# Reshaping a nanobody against an NtrC family response regulator

The target was a DNA-binding NtrC family response regulator from Paenibacillus.

Target sequence: MNAKRTMLVIDDQHGIRMLMHKTFTEMGFNVLLAENGRKGITLFTEASPDIVLLDIKFPGGLDGIETLQELMTLNPRAKVIMMTSYEDHYEECMALGAVDYLEKPFDLEDLKERVERYSASGVQ

Starting nanobody, numbered sequentially along its chain: EVQLVESGGGVVQPGRSLRLSCAASGFTLSDYIVHWVRQAPGKGLEWIGNIRFDGRTYYNPSLKSLVTISRDDSTNTLYLQMNSLRAEDTAIYYCARGIVGLVVPLFSRDGYYWGKGTLVTVSS

Predicted complex (target, then binder):
């Protein structure tokens, strides 16, 4: 029996966190939710997730770019998909090591495909 | 000792192609994200792209159609193929690898292992 893949969602929007939880639980993931970067880093350290969905902008505190940098420092092989509503940070995110960059609003089916591509066993 | 040595630069005519090499020692290229970065005269650093552990490549969108990054694991060598070269591509080209465990500004002098660079001059 294969272990469930773990997803960590770091996003300050409750609706997004709930949508991701429902969607990826139905796809067989163990889904962890964090409303800010600091909680996200804690859960990342504790759970070693197979994939991370990370929003770039949060109100207050450590922002998503800083959070990405911390995650990549903790595990340079981490698979992080960046999500954003506001600013073009593509070069910065990809240079820091994110595997993908999506603008909100995004097509949910497209996101599902990307998640499967990056979190599949044996895919580097 | 981690070392990166770029080569393949020189004077080329506009419209021509050129392949740069980055020989790595002291680490295995396929264990890290490794970047190509350039600096044109009087300008700041410009990220060209990188290659991840799994061989996936990511590019600066303004350069994506002009460059290709590849890696030869048997020789531990990174390559940058540049096509349709223009005068604005005149620059010193570097390969760079982040230092694990440091949270530092992107492409900071002290946060990365840098090669000495190889000069490409595009001139008719």
């Amino acid at each position: 029996m294969n272990a469930k893949r773990t997803m960590l969602v770091i996003d300050d929007q409750h609706g997004i966190r709930m949508l991701m939880h429902k969607t990826f639980t139905e796809m067989g993931f163990n889904v962890l939710l964090a409303e800010n970067g600091r909680k996200g880093i804690t859960l990342f350290t504790e759970a070693s997730p197979d994939i991370v969905l990370l929003d770039i902008k949060f109100p207050g505190g450590l922002d998503g770019i800083e959070t990405l940098q911390e995650l990549m420092t903790l595990n340079p092989r981490a698979k992080v998909i960046m999500m954003t509503s506001y600013e073009d940070h593509y070069e910065e995110c990809m240079a820091l090591g994110a595997v993908d960059y999506l603008e909100k609003p995004f097509d949910l089916e497209d996101l599902k495909e990307r998640v499967e591509r990056y979190s599949a066993s044996g895919v580097q | 000792e981690v070392q990166l040595v770029e080569s393949g630069g020189g004077v080329v005519q506009p419209g021509r192609s050129l392949r740069l090499s980055c020989a790595a020692s002291g680490f295995t290229l396929s264990d890290y994200i490794v970047h190509w970065v350039r600096q044109a005269p009087g300008k700041g650093l410009e990220w060209i792209g990188n290659i991840r552990f799994d061989g996936r490549t990511y590019y600066n969108p303004s350069l994506k159609s002009l460059v290709t990054i590849s890696r030869d694991d048997s020789t531990n060598t990174l390559y940058l193929q540049m096509n349709s070269l223009r005068a604005e591509d005149t620059a010193i080209y570097y390969c760079a690898r982040g230092i694990v465990g440091l949270v530092v500004p992107l492409f900071s002098r002290d946060g990365y292992y840098w090669g000495k660079g190889t000069l490409v001059t595009v001139s008719s």

All structures and outcomes here were predicted by a model, and no binding was measured.

## CDR1 and CDR3 near target Leu96 and Gly97

The first mutant put methionine in place of Ile33, in the nanobody's CDR1. The starting design had no reliable docked position, so the isoleucine's contacts were unknown. The result was a large predicted gain, and the mutant became the working design. Met33 rested against target Gly97, suggesting that a flexible, unbranched side chain could reach the backbone that glycine leaves exposed.

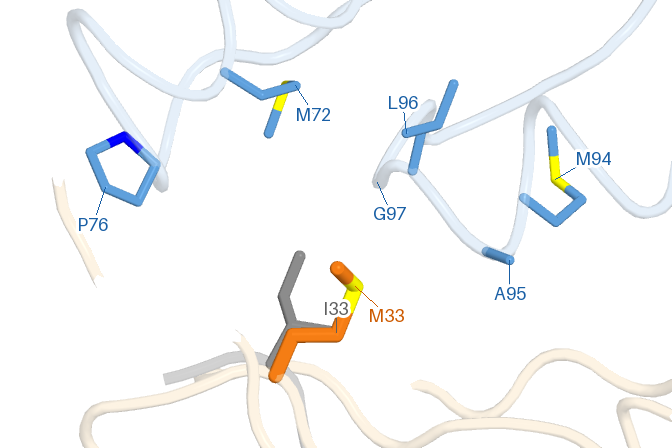
Methionine (orange) in place of binder Ile33 (gray), with target residues including Ala95, Leu96 and Gly97 in blue. These views use one predicted model apiece and draw its polar contacts as dashes; the text follows the consensus of the predictions, so the two can differ.

Next came arginine in place of Leu106, a CDR3 residue lying against target Glu92, Ala95 and Leu96. This mutant ranked far worse. The model could no longer place it with confidence, perhaps because a charged group suited the largely nonpolar patch poorly.

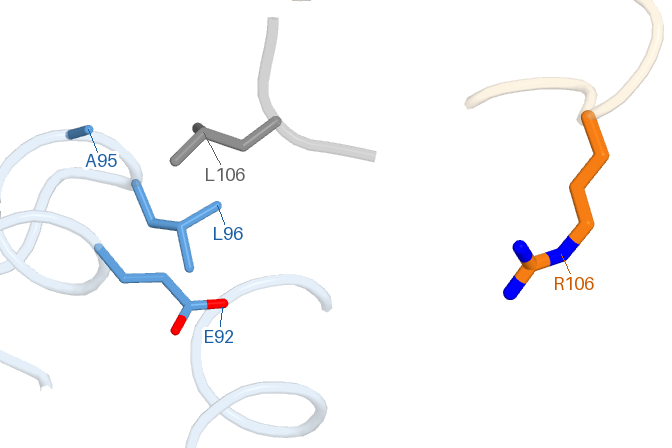
Arginine in place of binder Leu106, overlaid on the earlier pose beside target Glu92, Ala95 and Leu96.

## The target surface from Met94 to Val99

Phenylalanine was tried in place of Tyr58, which touched target Met94 and Val99 and hydrogen-bonded to the latter's backbone. The ranking hardly moved, and tyrosine stayed. Phenylalanine kept both packing contacts, so the ring apparently mattered more than its hydroxyl.

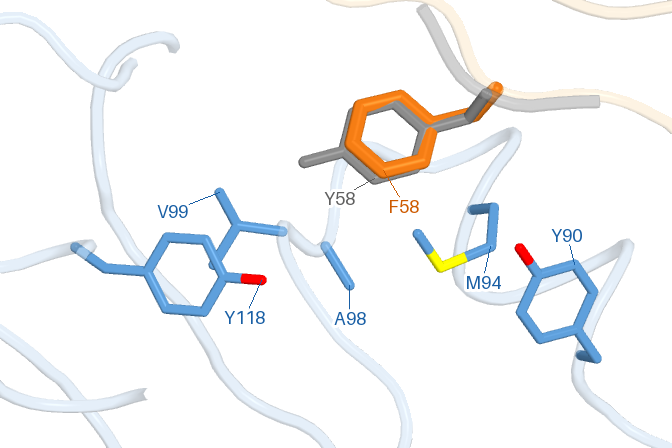
Phenylalanine in place of binder Tyr58, near target Met94 and Val99.

Another CDR2 mutant had asparagine in place of Arg52, which hydrogen-bonded to the backbone of target Met94, Gly97 and Ala98 and leaned on Gly97. A large predicted loss followed. No convincing complex emerged, probably because asparagine lacks arginine's reach and its fan of donors for backbone carbonyls.

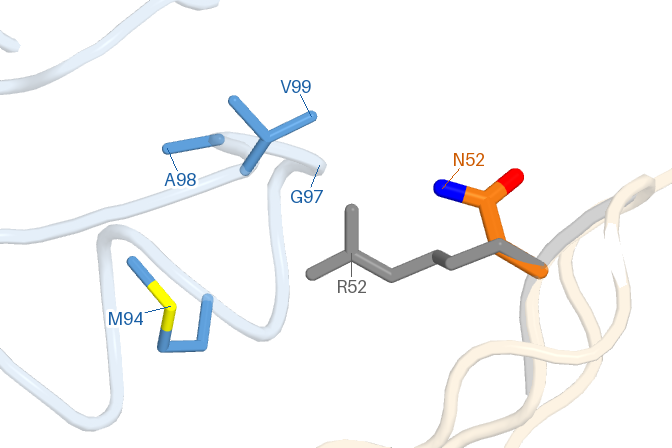
Asparagine in place of binder Arg52, overlaid on the earlier pose beside target Met94, Gly97 and Ala98.

Serine in place of Arg52 was then paired with glutamate in place of Leu106, altering both those backbone bonds and the contact with target Glu92, Ala95 and Leu96. By the model, this mutant was far less likely to bind. Its position was uncertain. Serine may have been too short, or glutamate repelled by target Glu92, but their effects could not be separated.

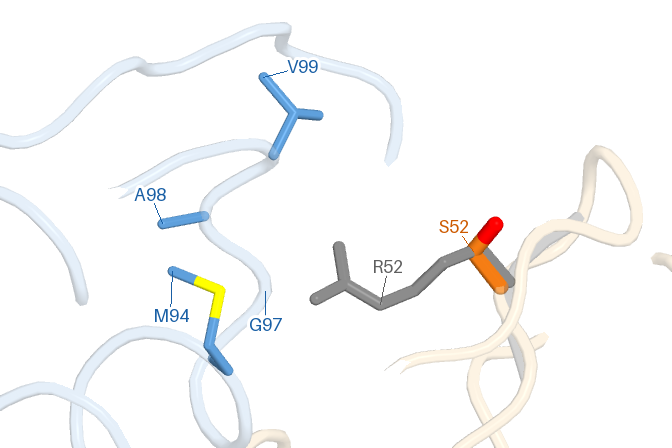
Serine in place of binder Arg52, overlaid on the earlier pose beside target Met94, Gly97 and Ala98.

The next mutant combined isoleucine in place of Met33, which touched target Gly97, with phenylalanine in place of Tyr58, which touched target Met94 and Val99. It ranked far worse and could not be docked reliably. Since phenylalanine alone had been neutral, the return to isoleucine was the likely cause.

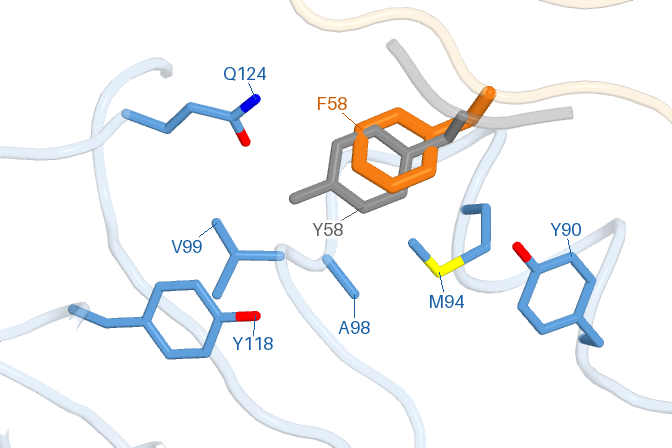
Phenylalanine in place of binder Tyr58, near target Tyr90, Met94 and Val99.

## The edge at target Thr73 and Arg77

In CDR3, isoleucine went in place of Leu102, which only grazed target Thr73. This brought a predicted gain and was carried forward. Ile102 made the same faint contact, so the contacts did not explain the improvement.

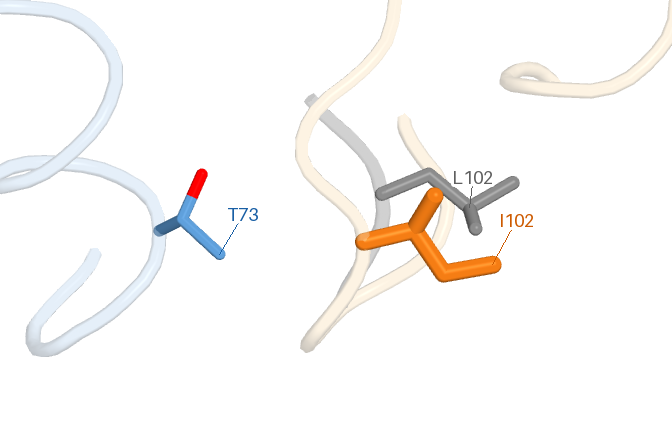
Isoleucine in place of binder Leu102, beside target Thr73.

Isoleucine was also tried in place of Phe53, whose ring lay against target Arg77. The mutant ranked worse. Ile53 touched target Pro76 and Arg77, but binder Val103 lost contact with target Thr73. A flat ring may have suited the arginine better than a branched side chain did.

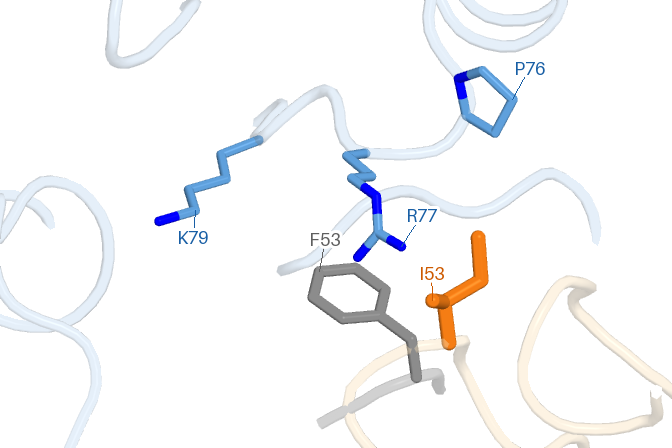
Isoleucine in place of binder Phe53, near target Pro76, Arg77 and Lys79.

## Around target Gly97, Val99 and Tyr118

Alanine in place of Met33 shortened the side chain that met target Gly97. The predicted loss was large, and no dependable pose remained. With alanine presumably too short and isoleucine branched near the backbone, this position seemed to need length and flexibility.

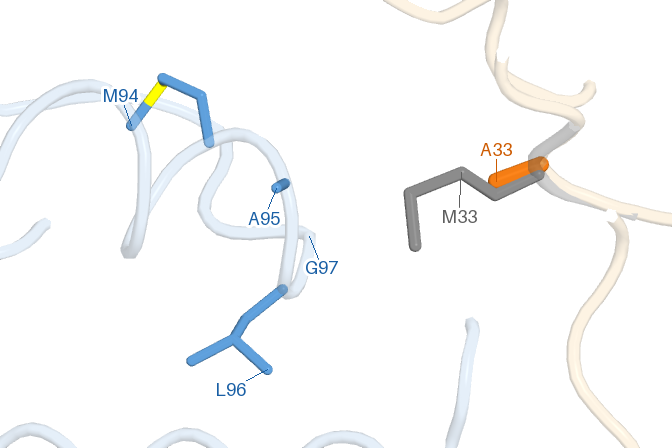
Alanine in place of binder Met33, overlaid on the earlier pose beside target Leu96 and Gly97.

Phenylalanine in place of Tyr58, the ring against target Met94 and Val99, was retested with Ile102 present. Again the ranking was essentially unchanged, and the mutation was not kept. The packing survived, and the hydrogen bond to target Val99 again appeared dispensable.

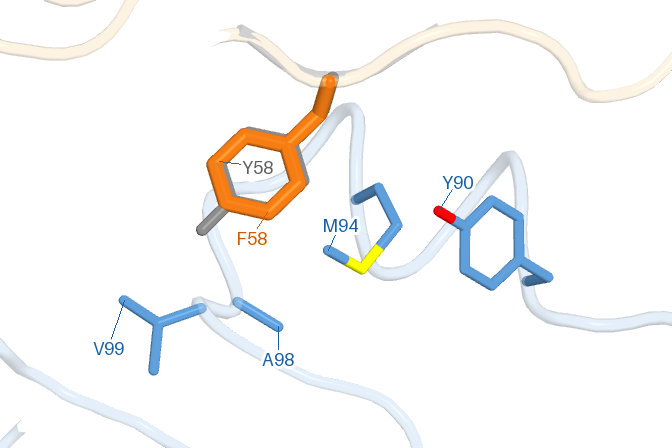
Phenylalanine in place of binder Tyr58, near target Met94, Ala98 and Val99.

Leucine then went in place of Arg56, which rested on target Tyr118. The model judged binding far less likely. Leu56 only brushed that tyrosine, while binder Arg52 lost its packing on target Gly97 and its backbone bonds to target Met94 and Ala98. Leucine may therefore have done its harm indirectly, by unsettling CDR2.

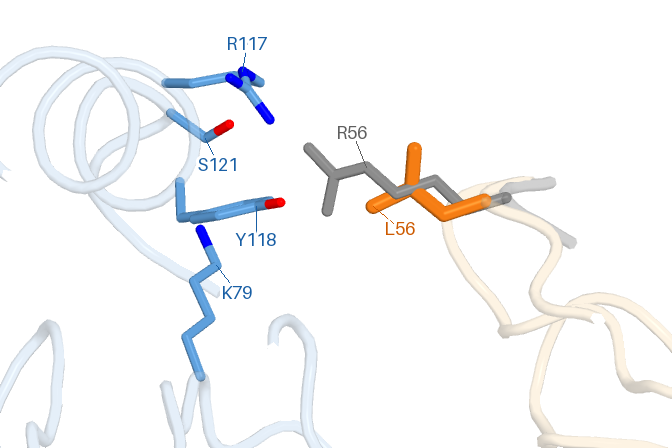
Leucine in place of binder Arg56, near target Arg117 and Tyr118.

## The loops around the rim

One mutant joined phenylalanine in place of Tyr58 with lysine in place of Gly98. The tyrosine lay on target Met94 and Val99, whereas the CDR3 glycine had no consistent partner. The pair ranked better, and both entered the working design. Phe58 kept the ring's packing and Lys98 skimmed target Thr73, although binder Val103 lost contact with target Gln69. Because phenylalanine alone had been neutral, lysine probably supplied the gain, for reasons its slight contact left unclear.

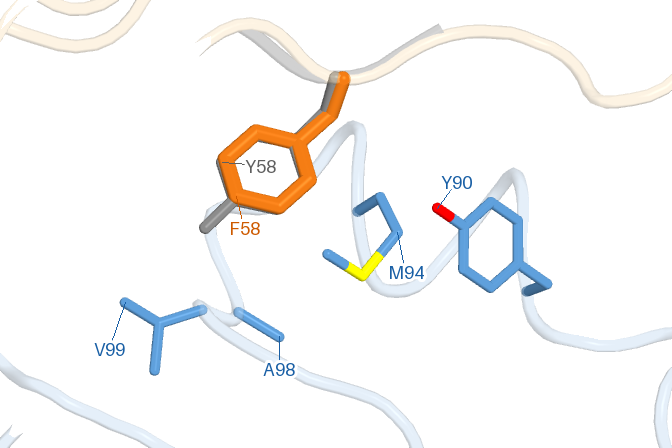
Phenylalanine in place of binder Tyr58, near target Tyr90, Met94 and Val99.

Glycine in place of Asp31 came together with tyrosine in place of Asp54. The former aspartate lightly touched target Arg77, and the latter target Gly122 and Val123. A large predicted loss resulted, leaving no trustworthy pose. Added flexibility, added bulk or lost negative charge could each have contributed.

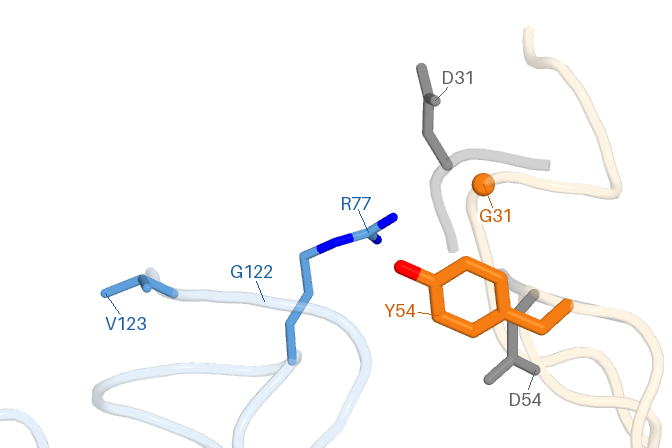
Tyrosine in place of binder Asp54 and glycine in place of Asp31, near target Arg77, Gly122 and Val123.

A CDR3 mutant carried tyrosine in place of both Ile102, which grazed target Thr73, and Leu106, which sat on target Glu92, Ala95 and Leu96. It ranked far worse. Tyr102 gained a backbone hydrogen bond to target Thr73 and binder Phe53 reached target Pro76, but Tyr106 lost target Leu96. The larger ring may have fitted poorly there, though neither mutation was tested alone.

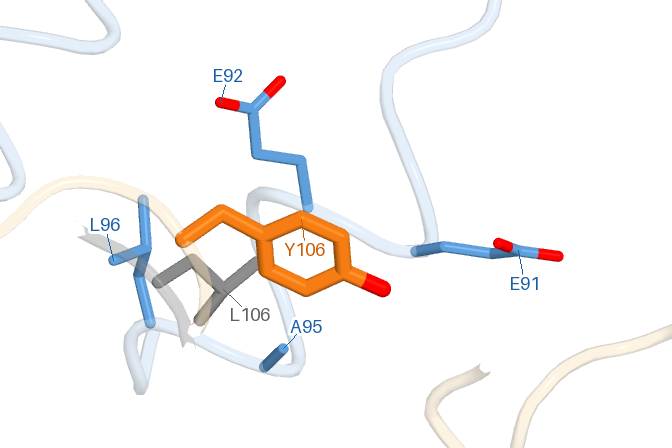
Tyrosine in place of binder Leu106, near target Glu92, Ala95 and Leu96.

Alanine was tried in place of Arg56, which by now lay against target Val123. Predicted binding stayed about level, and arginine was retained. Ala56 had no stable contact, binder Phe53 gained target Pro76, and binder Pro61 lost target Glu91. The arginine thus seemed dispensable in this design, suggesting that the earlier loss reflected leucine itself.

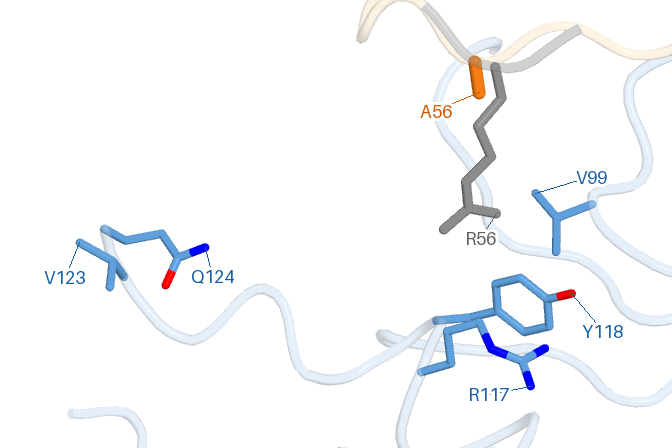
Alanine in place of binder Arg56, near target Tyr118 and Val123.

## The center near target Met94

Histidine in place of Arg52 was combined with threonine in place of Pro105. The arginine bonded to the backbone of target Met94, Gly97 and Ala98, while the proline just reached target Gln69. This mutant was far less likely to bind, by the model. His52 touched target Gly97 and Val99 without those bonds, and Thr105 had no lasting contact. The missing bonds were a plausible cause, as with the other Arg52 replacements, but removing proline may also have loosened CDR3.

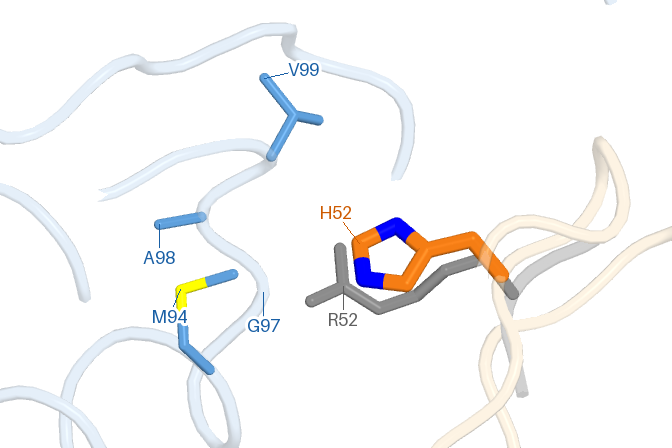
Histidine in place of binder Arg52, near target Met94, Gly97, Ala98 and Val99.

Leucine went in place of Met33, which met target Gly97, along with tryptophan in place of Phe58, which met target Met94 and Val99. The outcome was a large predicted loss. The nanobody shifted, putting Leu33 on target Leu96 and Trp58 on target Met94 and Ala95. Despite new contacts elsewhere, binder His35 lost target Ala95, and binder Trp47 lost target Glu91 and Met94. Either leucine's branching or tryptophan's bulk could have forced the move.

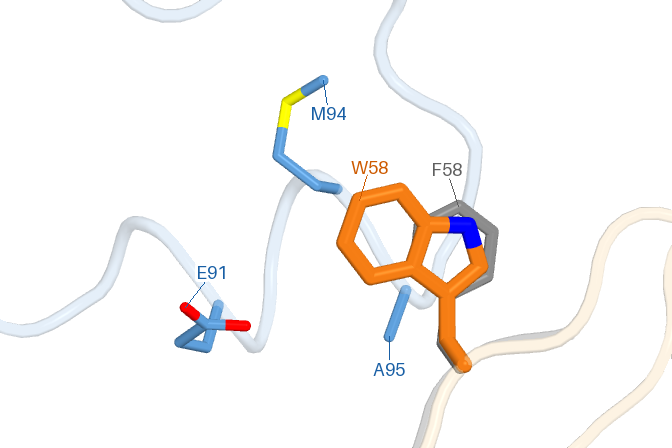
Tryptophan in place of binder Phe58, with the old binder overlaid on the new pose beside target Glu91, Met94 and Ala95.

## The whole interface

The best design carried Met33, Phe58, Lys98 and Ile102. It ranked far better than the start and had a confidently predicted interface.

Its sequence: EVQLVESGGGVVQPGRSLRLSCAASGFTLSDYMVHWVRQAPGKGLEWIGNIRFDGRTFYNPSLKSLVTISRDDSTNTLYLQMNSLRAEDTAIYYCARKIVGIVVPLFSRDGYYWGKGTLVTVSS

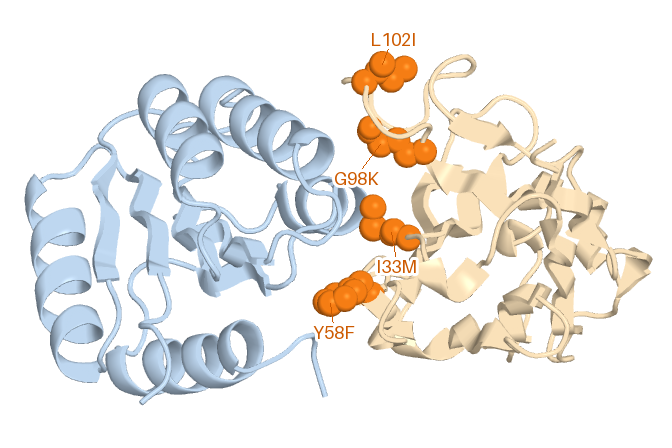
The final complex, with the target pale blue, the binder pale orange and the side chains that differ from the start as orange spheres.

The predictions favored a binder that gripped the target from Met94 to Val99, where a helix gave way to a loop. On the nanobody, this meant flexible methionine at 33, arginine at 52 to bond with the target backbone, phenylalanine or tyrosine at 58, and nonpolar leucine at 106. Binder His35, Trp47, Asn50, Asn60, Pro61, Val103, Val104 and Phe107 also made contacts but were never varied.

At the binder's rim, the model preferred an aromatic ring at 53, isoleucine at 102 and probably lysine at 98, and accepted arginine or alanine at 56. It disfavored short or branched residues at 33, shorter replacements for Arg52, charge at 106 and leucine at 56. Larger rings at 58, 102 or 106, and removal of Asp31 or Asp54, fared poorly but were tried only in pairs, so those cautions are less certain.